Fitting a nanobody to a YgiT-type zinc finger domain

This site posed a problem of mixed chemistry. It combined aromatic side chains that could be buried, strand backbone that could accept a hydrogen-bonding partner, and charged groups that would be costly to remove from water without compensation. The target was a bacterial YgiT-type zinc finger domain-containing protein, and the binder was a nanobody of 123 residues. Every structure and every effect on binding described here was computed by modeling, and none was measured.

Target sequence: MINGDPCEYCDGKLQYRRIRAQFHFKGGTIYIDHVPAWVCAKCGERYFDAPVYKKLEDIAQHSDRIKKTITFPLADYERAAL

Starting nanobody: QVKLEESGGGSVQAGGSLRLSCAASGHTGSIVGMGWFRQVPGKEREGVARIRTDDSRTWYADSVRDRFTISQDNAKNTVYLQMNSLKLEDTAIYYCTLRIEAGGVDGSIVQVWGQGTQVTVSS

This is the structural model for those sequences.
Amino acid sequence: MINGDPCEYCDGKLQYRRIRAQFHFKGGTIYIDHVPAWVCAKCGERYFDAPVYKKLEDIAQHSDRIKKTITFPLADYERAAL
Amino acid sequence: QVKLEESGGGSVQAGGSLRLSCAASGHTGSIVGMGWFRQVPGKEREGVARIRTDDSRTWYADSVRDRFTISQDNAKNTVYLQMNSLKLEDTAIYYCTLRIEAGGVDGSIVQVWGQGTQVTVSS
């Protein structure tokens, strides 16, 4: 892919970015940072070349080796004060 | 394993025509689009044409608009590039590309590249 490639879903154009991907697999979900990707400037759809995506799969297959974590606040809809 | 099988390349005189074909197989995600890139050795790849699987919406590079026509046969997972009024500057390696839905990253697409087929235009 190159800058200016057409989006499959809208009239936007693809631009190269390093992104944080949320990768879902049978063993759970991980975040992979600094992933080379092409992102539609209009709709945000993300595109990976096949070798990059294969590396994401390989990282996920060895997810037990990942030590760094990130933390998110968890709220309960039923207990939240409005 | 995803496989792209390209055919139809070769040599032709300027003003002539060629038709490229590319058949996709072995994919596990849904195909969302197919298309063609080209590369002159020593230069960057450039997009030539794309077609969206769902509705056959097309995109063309300005340099090939009105001379090249992309089409598809979805029953065969195949894309075609009809190249008319060929010019010396169309000489390149033509790569089929396949875009499929990625299963691991929501809202994402994987692009697969063919091995390329040579097109040579001579005077």

Numbering runs sequentially along each chain, with no antibody scheme applied. In the starting model, the binder's third hypervariable loop, CDR3, lay along the target strand containing Arg46 and Phe48, while CDR2 faced the target loop containing Pro6 and Glu8. Each step made one or more swaps in the reference, meaning the best design up to that point, and was compared with it.

The first step was R99V, and predicted affinity fell sharply. In CDR3, Arg99 had formed a salt bridge with the target's Glu8, hydrogen-bonded to the backbone of Pro6 and rested against Tyr47. With valine, the complex could not be modeled with confidence. A short, uncharged side chain can neither reach as far nor pair with a carboxylate, which probably explained the loss. The starting design remained the reference.

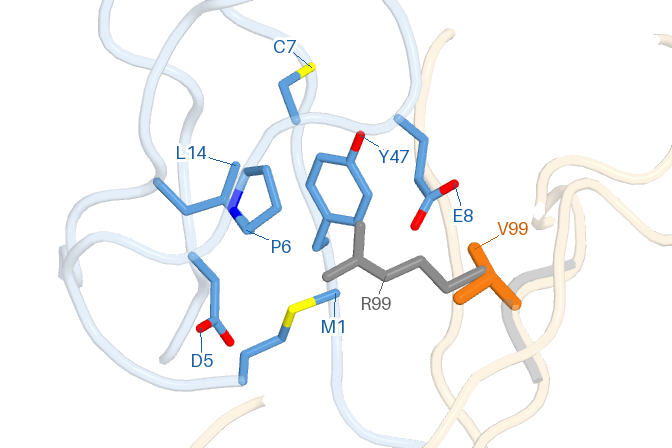
R99V near the target's Pro6, Glu8 and Tyr47, with the old side chain in gray, the new one in orange and target residues in blue. Dashes in these pictures mark polar contacts in a single prediction; the text counts only contacts that most of the models share.

Step two combined G103L, G104Y and S108A in CDR3, and was likely an improvement. Tyr104 kept the glycine's backbone hydrogen bonds to the target's His24 and Tyr53 while adding side-chain contact with Phe23 and His24. Leu103 gained a backbone bond to Tyr53. Ala108 stayed against Phe48 but gave up the serine's contacts with Glu45 and Arg46. Covering aromatic surface with a ring was a plausible source of the gain, although no swap was isolated. All three entered the reference.

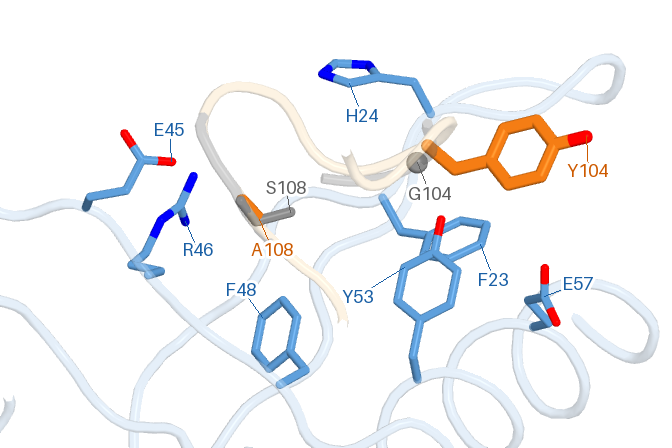
G104Y and S108A with the target's Phe23, His24, Arg46, Phe48 and Tyr53.

In the presence of G33Y, a CDR1 swap, predicted binding appeared greatly diminished. Gly33 had only grazed the target's Glu8, and the tyrosine variant yielded no reliable bound structure. The space beside that glutamate was probably too tight for an aromatic ring. The swap was dropped.

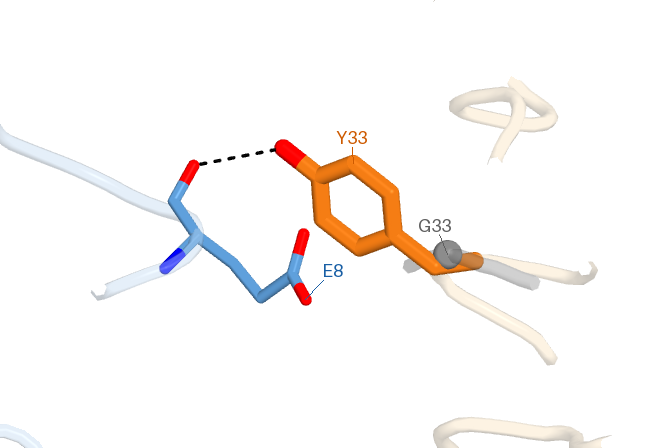
G33Y beside the target's Glu8.

What was modeled next was G33S, and it appeared to enhance binding. Ser33 hydrogen-bonded to the target's Glu8, and the neighboring binder residue Val32 came into contact with the same glutamate. Read alongside the tyrosine result, this suggested room for a small hydrogen-bond donor but little more. Ser33 joined the reference.

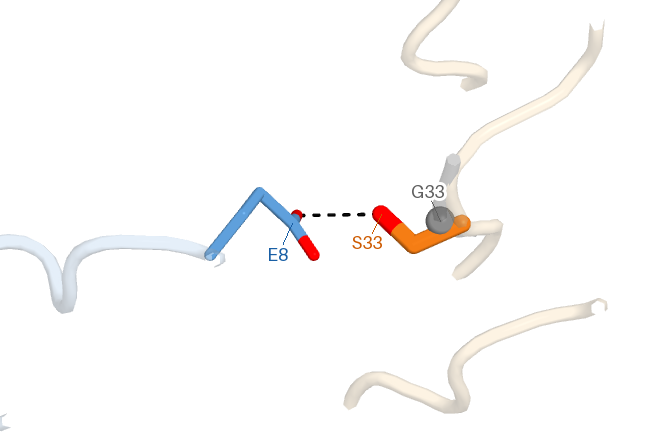
G33S beside the target's Glu8.

The S33G, R50K and A108S mutant looked, in the model, like a long step backward. Gly33 lost the hydrogen bond to the target's Glu8. In CDR2, Lys50 formed a salt bridge with that residue, which Arg50 by then hardly reached, and Ser108 bonded to Glu45 and Arg46. Elsewhere in the binder, Arg99 lost its hold on Pro6 and Tyr47, and Trp113 its bond to Asp49. Removing Ser33 probably contributed, and the new polar contacts evidently did not compensate. None of these swaps was kept.

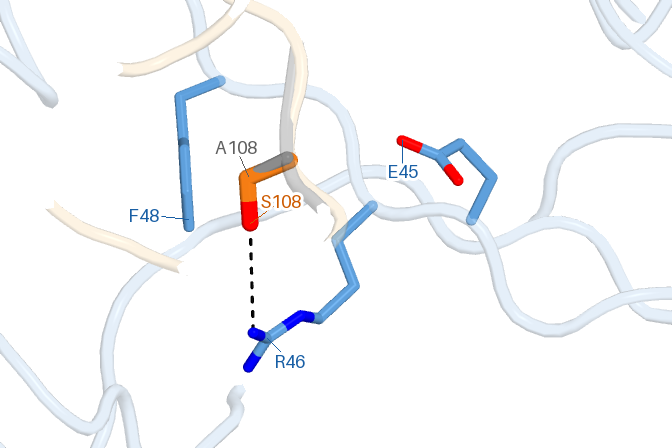
A108S with the target's Glu45, Arg46 and Phe48.

For the variant carrying E101P and V105I, both in CDR3, predicted affinity went up. Val105 had sat against the target's Phe23 and Phe48, and the slightly larger isoleucine reached Tyr53 as well. The binder's Tyr104 also gained contact with Phe25, although Arg99 lost its bond to Pro6. Position 101 made no lasting contact either way. Better filling of the aromatic cluster or stiffening of the loop by proline could have been responsible, and both swaps were carried forward.

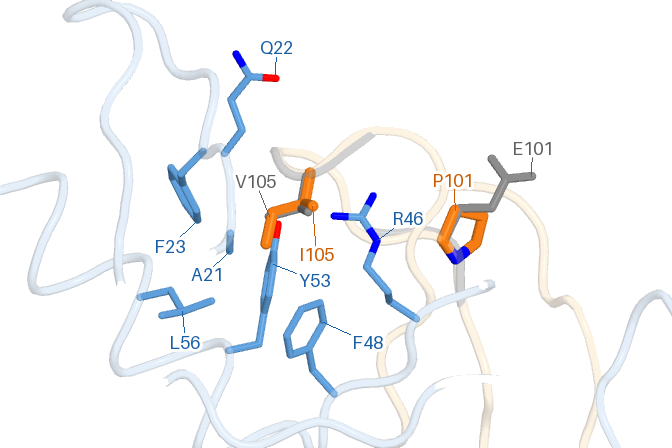
V105I and E101P, shown with the target's Phe23, Phe48 and Tyr53.

The pairing of T53S in CDR2 with L103R in CDR3 was likely a wash. The binder's position 53 stayed clear of the target with either residue. Arg103 bonded to the target's Tyr53 through its backbone, just as leucine had, and such a bond asks little of the side chain. The reference stood.

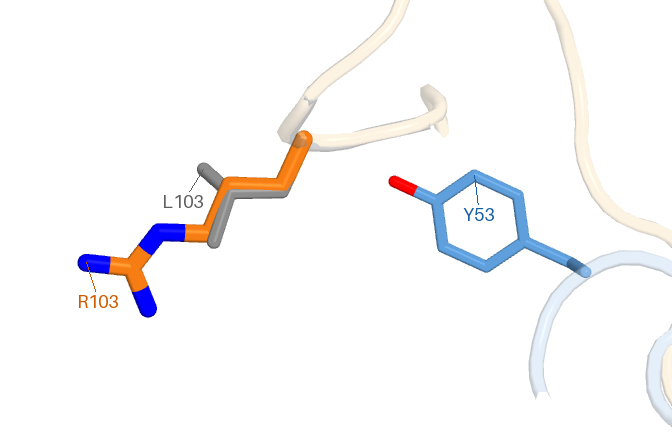
L103R beside the target's Tyr53.

With R52L in CDR2, modeled binding appeared diminished. Arg52 had donated a hydrogen bond to the backbone of the target's Glu8. Leucine, which has no side-chain donor, merely brushed that residue, and the binder's Val32 lost contact with it too. The arginine probably helped hold this target loop against the nanobody, and it was retained.

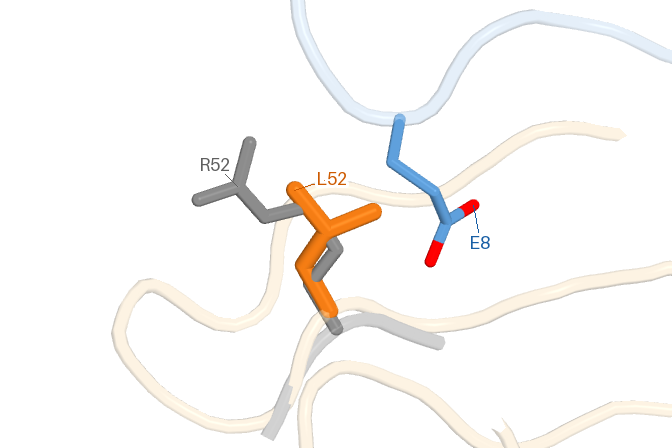
R52L near the target's Glu8.

Step nine modeled L103R alone, and it appeared to leave binding unaffected. The backbone bond to the target's Tyr53 persisted, and the binder's Arg99 regained its bond to Pro6 without evident benefit. Since a hydrophobic and a charged residue served about equally, the side chain at 103 seemed to matter little. Leucine stayed.

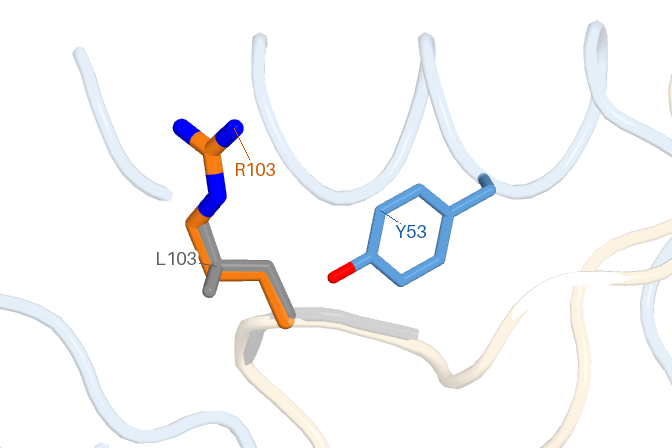
L103R on its own, next to the target's Tyr53.

The G29N and D106P mutant looked like a wash in the prediction. Position 29, in CDR1, did not engage the target before or after. In CDR3, Pro106 preserved the aspartate's backbone bond to the target's Arg46 and added contact with His24. The binder's Ala108 also met Arg46, and Arg99 again bonded to Pro6. These extra contacts brought no predicted gain, so the reference was unchanged.

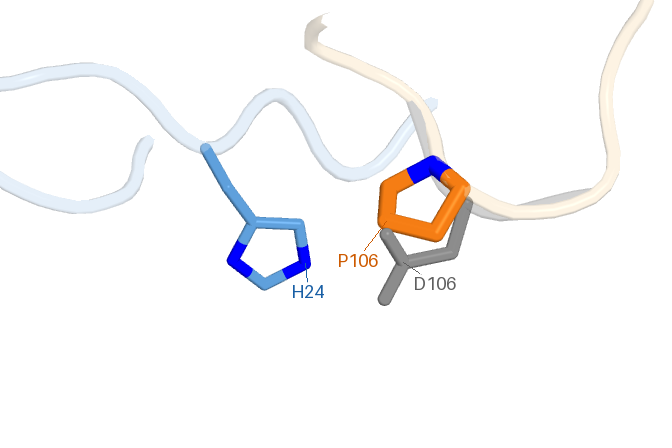
D106P beside the target's His24.

Predicted affinity for the T28I variant stayed about the same. Neither threonine nor isoleucine at this CDR1 position made sustained contact with the target, so the added hydrophobic surface presumably had nothing to cover. The binder's Ala108 picked up contact with Arg46, to no apparent effect, and the swap was set aside.

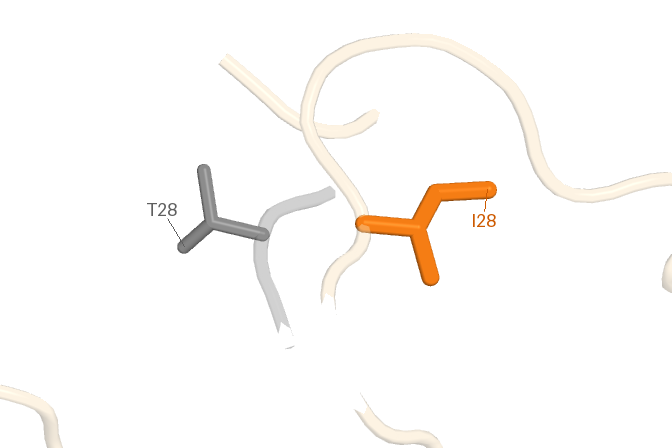
T28I, with no target residue close enough to be drawn.

Combining T28I, D106P and Q111G likely made little difference either. Ile28 remained away from the target, and Pro106 again met His24. At the end of CDR3, Gly111 lost the glutamine's contact with the target's Met1 but kept its backbone pairing with Phe48 and Ala50. In the framework, Phe37 left the target's Asp5, and Trp113 exchanged its hydrogen bond to Asp49 for simple contact. The surviving backbone pairing may explain why these changes were tolerated. The reference held.

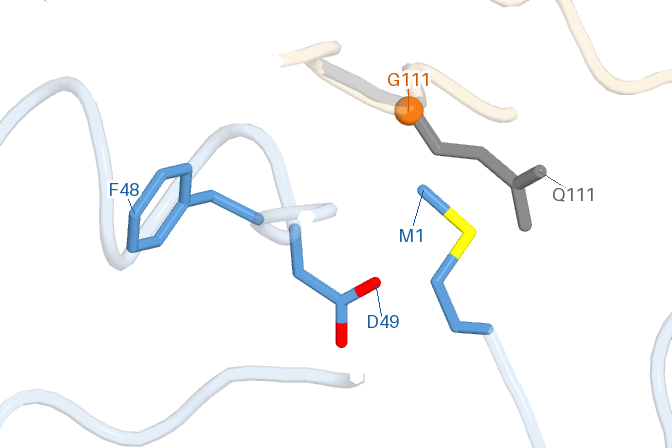
Q111G with the target's Met1, Phe48 and Asp49.

In the presence of R50I and D106E, predicted binding appeared weaker. Ile50 leaned on the target's Pro6, whereas arginine had been only marginally in touch with Glu8. Glu106 kept the backbone bond to Arg46. No obvious lost contact explained the decline, though removing a positive charge near an acidic loop could have played a part. Both swaps were discarded.

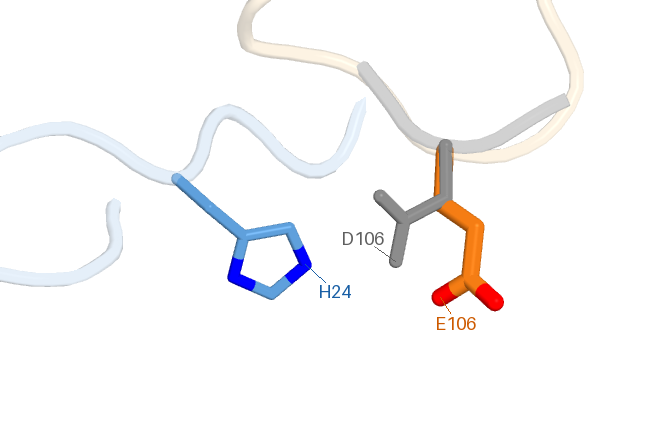
D106E near the target's His24.

The next model carried Y104I and D106Y, which together appeared to impair binding severely. Ile104 still touched the target's Phe23 and now contacted Tyr53 and Glu57, but it lost His24 and Phe25, including the backbone pairing with His24. Tyr106 simply maintained the bond to Arg46. A branched aliphatic residue probably could not replace the flat ring at 104, although harm from the bulkier 106 could not be excluded. Neither was adopted.

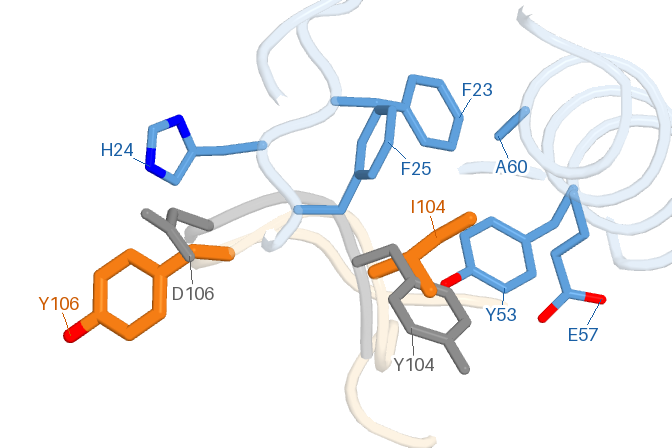
Y104I and D106Y with the target's Phe23, His24, Phe25, Tyr53 and Glu57.

The S30R and L103R mutant was predicted to come out about even. Arg30 in CDR1, like the serine before it, found no stable partner, and Arg103 kept the usual backbone bond to the target's Tyr53. Positive charge seemed to offer nothing where it had no acid to pair with. The reference was kept.

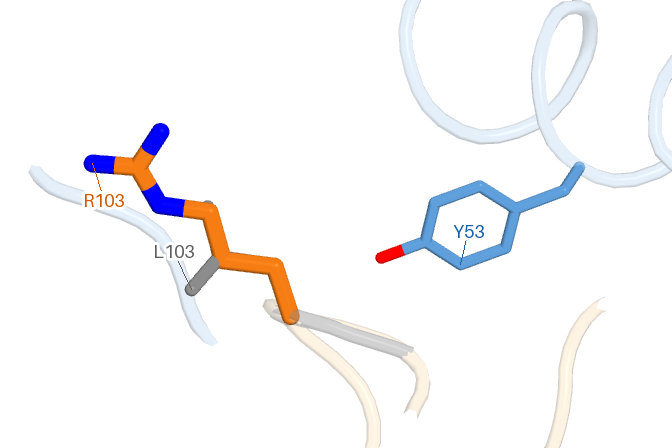
L103R, from the variant also carrying S30R, beside the target's Tyr53.

With R52Y and I105V together, predicted affinity dropped steeply. Tyr52 lay against the target's Glu8 but did not reproduce the arginine's bond to its backbone. Val105 retained Phe23 and Phe48 but fell short of Tyr53, and the binder's Arg99 lost contact with Tyr47. Two regions of the interface were thus disturbed at once, in keeping with the earlier results at both positions, though their shares could not be separated. The variant was rejected.

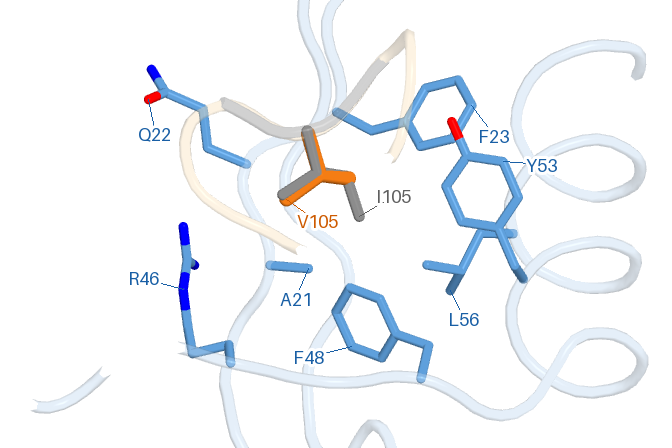
I105V among the target's Phe23, Phe48 and Tyr53.

R50S on its own was likely a setback. Serine made no consistent contact with the target, but Arg50 had been at most a slight neighbor of Glu8, so direct contacts did not account for the result. The arginine may have contributed longer-range attraction or supported nearby binder side chains. Charge alone was an uncertain explanation, since the lysine variant had also fared badly, albeit alongside other swaps. Arg50 stayed.

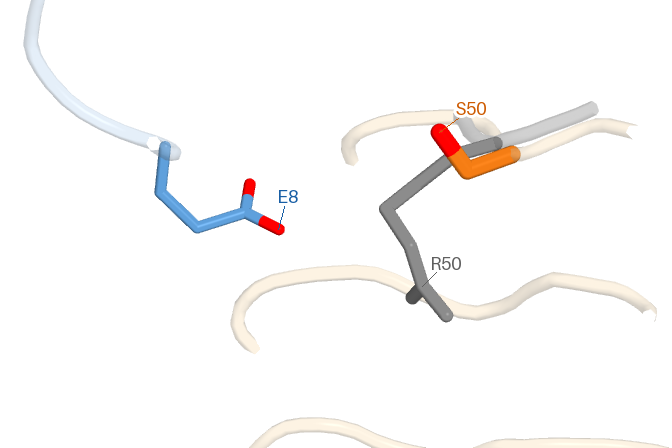
R50S near the target's Glu8.

In the presence of S56A, L103R and Q111A, modeled binding appeared reduced. Position 56 in CDR2 remained out of contact, Arg103 kept its bond to the target's Tyr53, and Ala111 preserved the contacts with Met1, Phe48 and Ala50. The binder's Arg50 gained a salt bridge with Glu8, while Arg99 traded Tyr47 for Met1. That shift may have mattered, as Arg99 had also left Tyr47 in other poorer variants, but the cause remained unclear. These swaps were not retained.

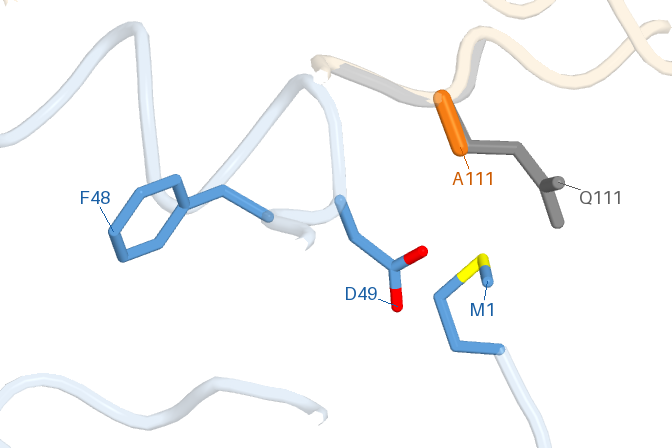
Q111A with the target's Met1, Phe48 and Asp49.

The best design overall was therefore the reference established at step six. It carried G33S, E101P, G103L, G104Y, V105I and S108A, and was predicted to bind far better than the starting nanobody, with a confidently modeled interface.

Best design: QVKLEESGGGSVQAGGSLRLSCAASGHTGSIVSMGWFRQVPGKEREGVARIRTDDSRTWYADSVRDRFTISQDNAKNTVYLQMNSLKLEDTAIYYCTLRIPALYIDGAIVQVWGQGTQVTVSS

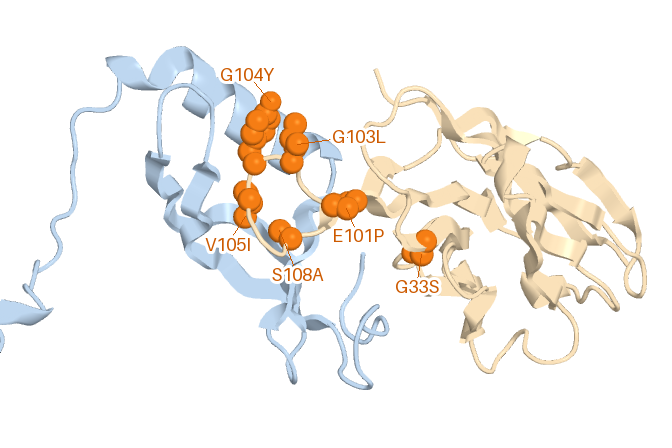
The whole final complex, with the target in pale blue, the binder in pale orange and side chains that differ from the start as orange spheres.

Taken together, the predictions favored a binder that surrounded the target's Glu8 with polar partners. That meant a long, positively charged arginine at 99 for the salt bridge and for contact with Tyr47, a small donor such as serine at 33, and arginine at 52 to reach the backbone. Arg50 was also preferred, for less evident reasons.

On the aromatic surface, they favored a tyrosine ring at binder position 104 against the target's Phe23, His24 and Phe25, and an isoleucine at 105 spanning Phe23, Phe48 and Tyr53, though both preferences came from combined swaps. Backbone pairing of the binder's Ile109 and Gln111 with the target's Arg46, Phe48 and Ala50 ran through the middle of the interface. Binder positions 28 to 30, 53 and 103 tolerated the swaps tried, and 106 accepted proline, all without predicted gain.

The changes to avoid, by these predictions, were a bulky residue at 33, replacement of the arginines facing the acidic loop, and probably smaller side chains at 104 and 105. A new contact was not enough in itself, since even variants that gained a salt bridge were predicted to bind worse when established contacts were lost.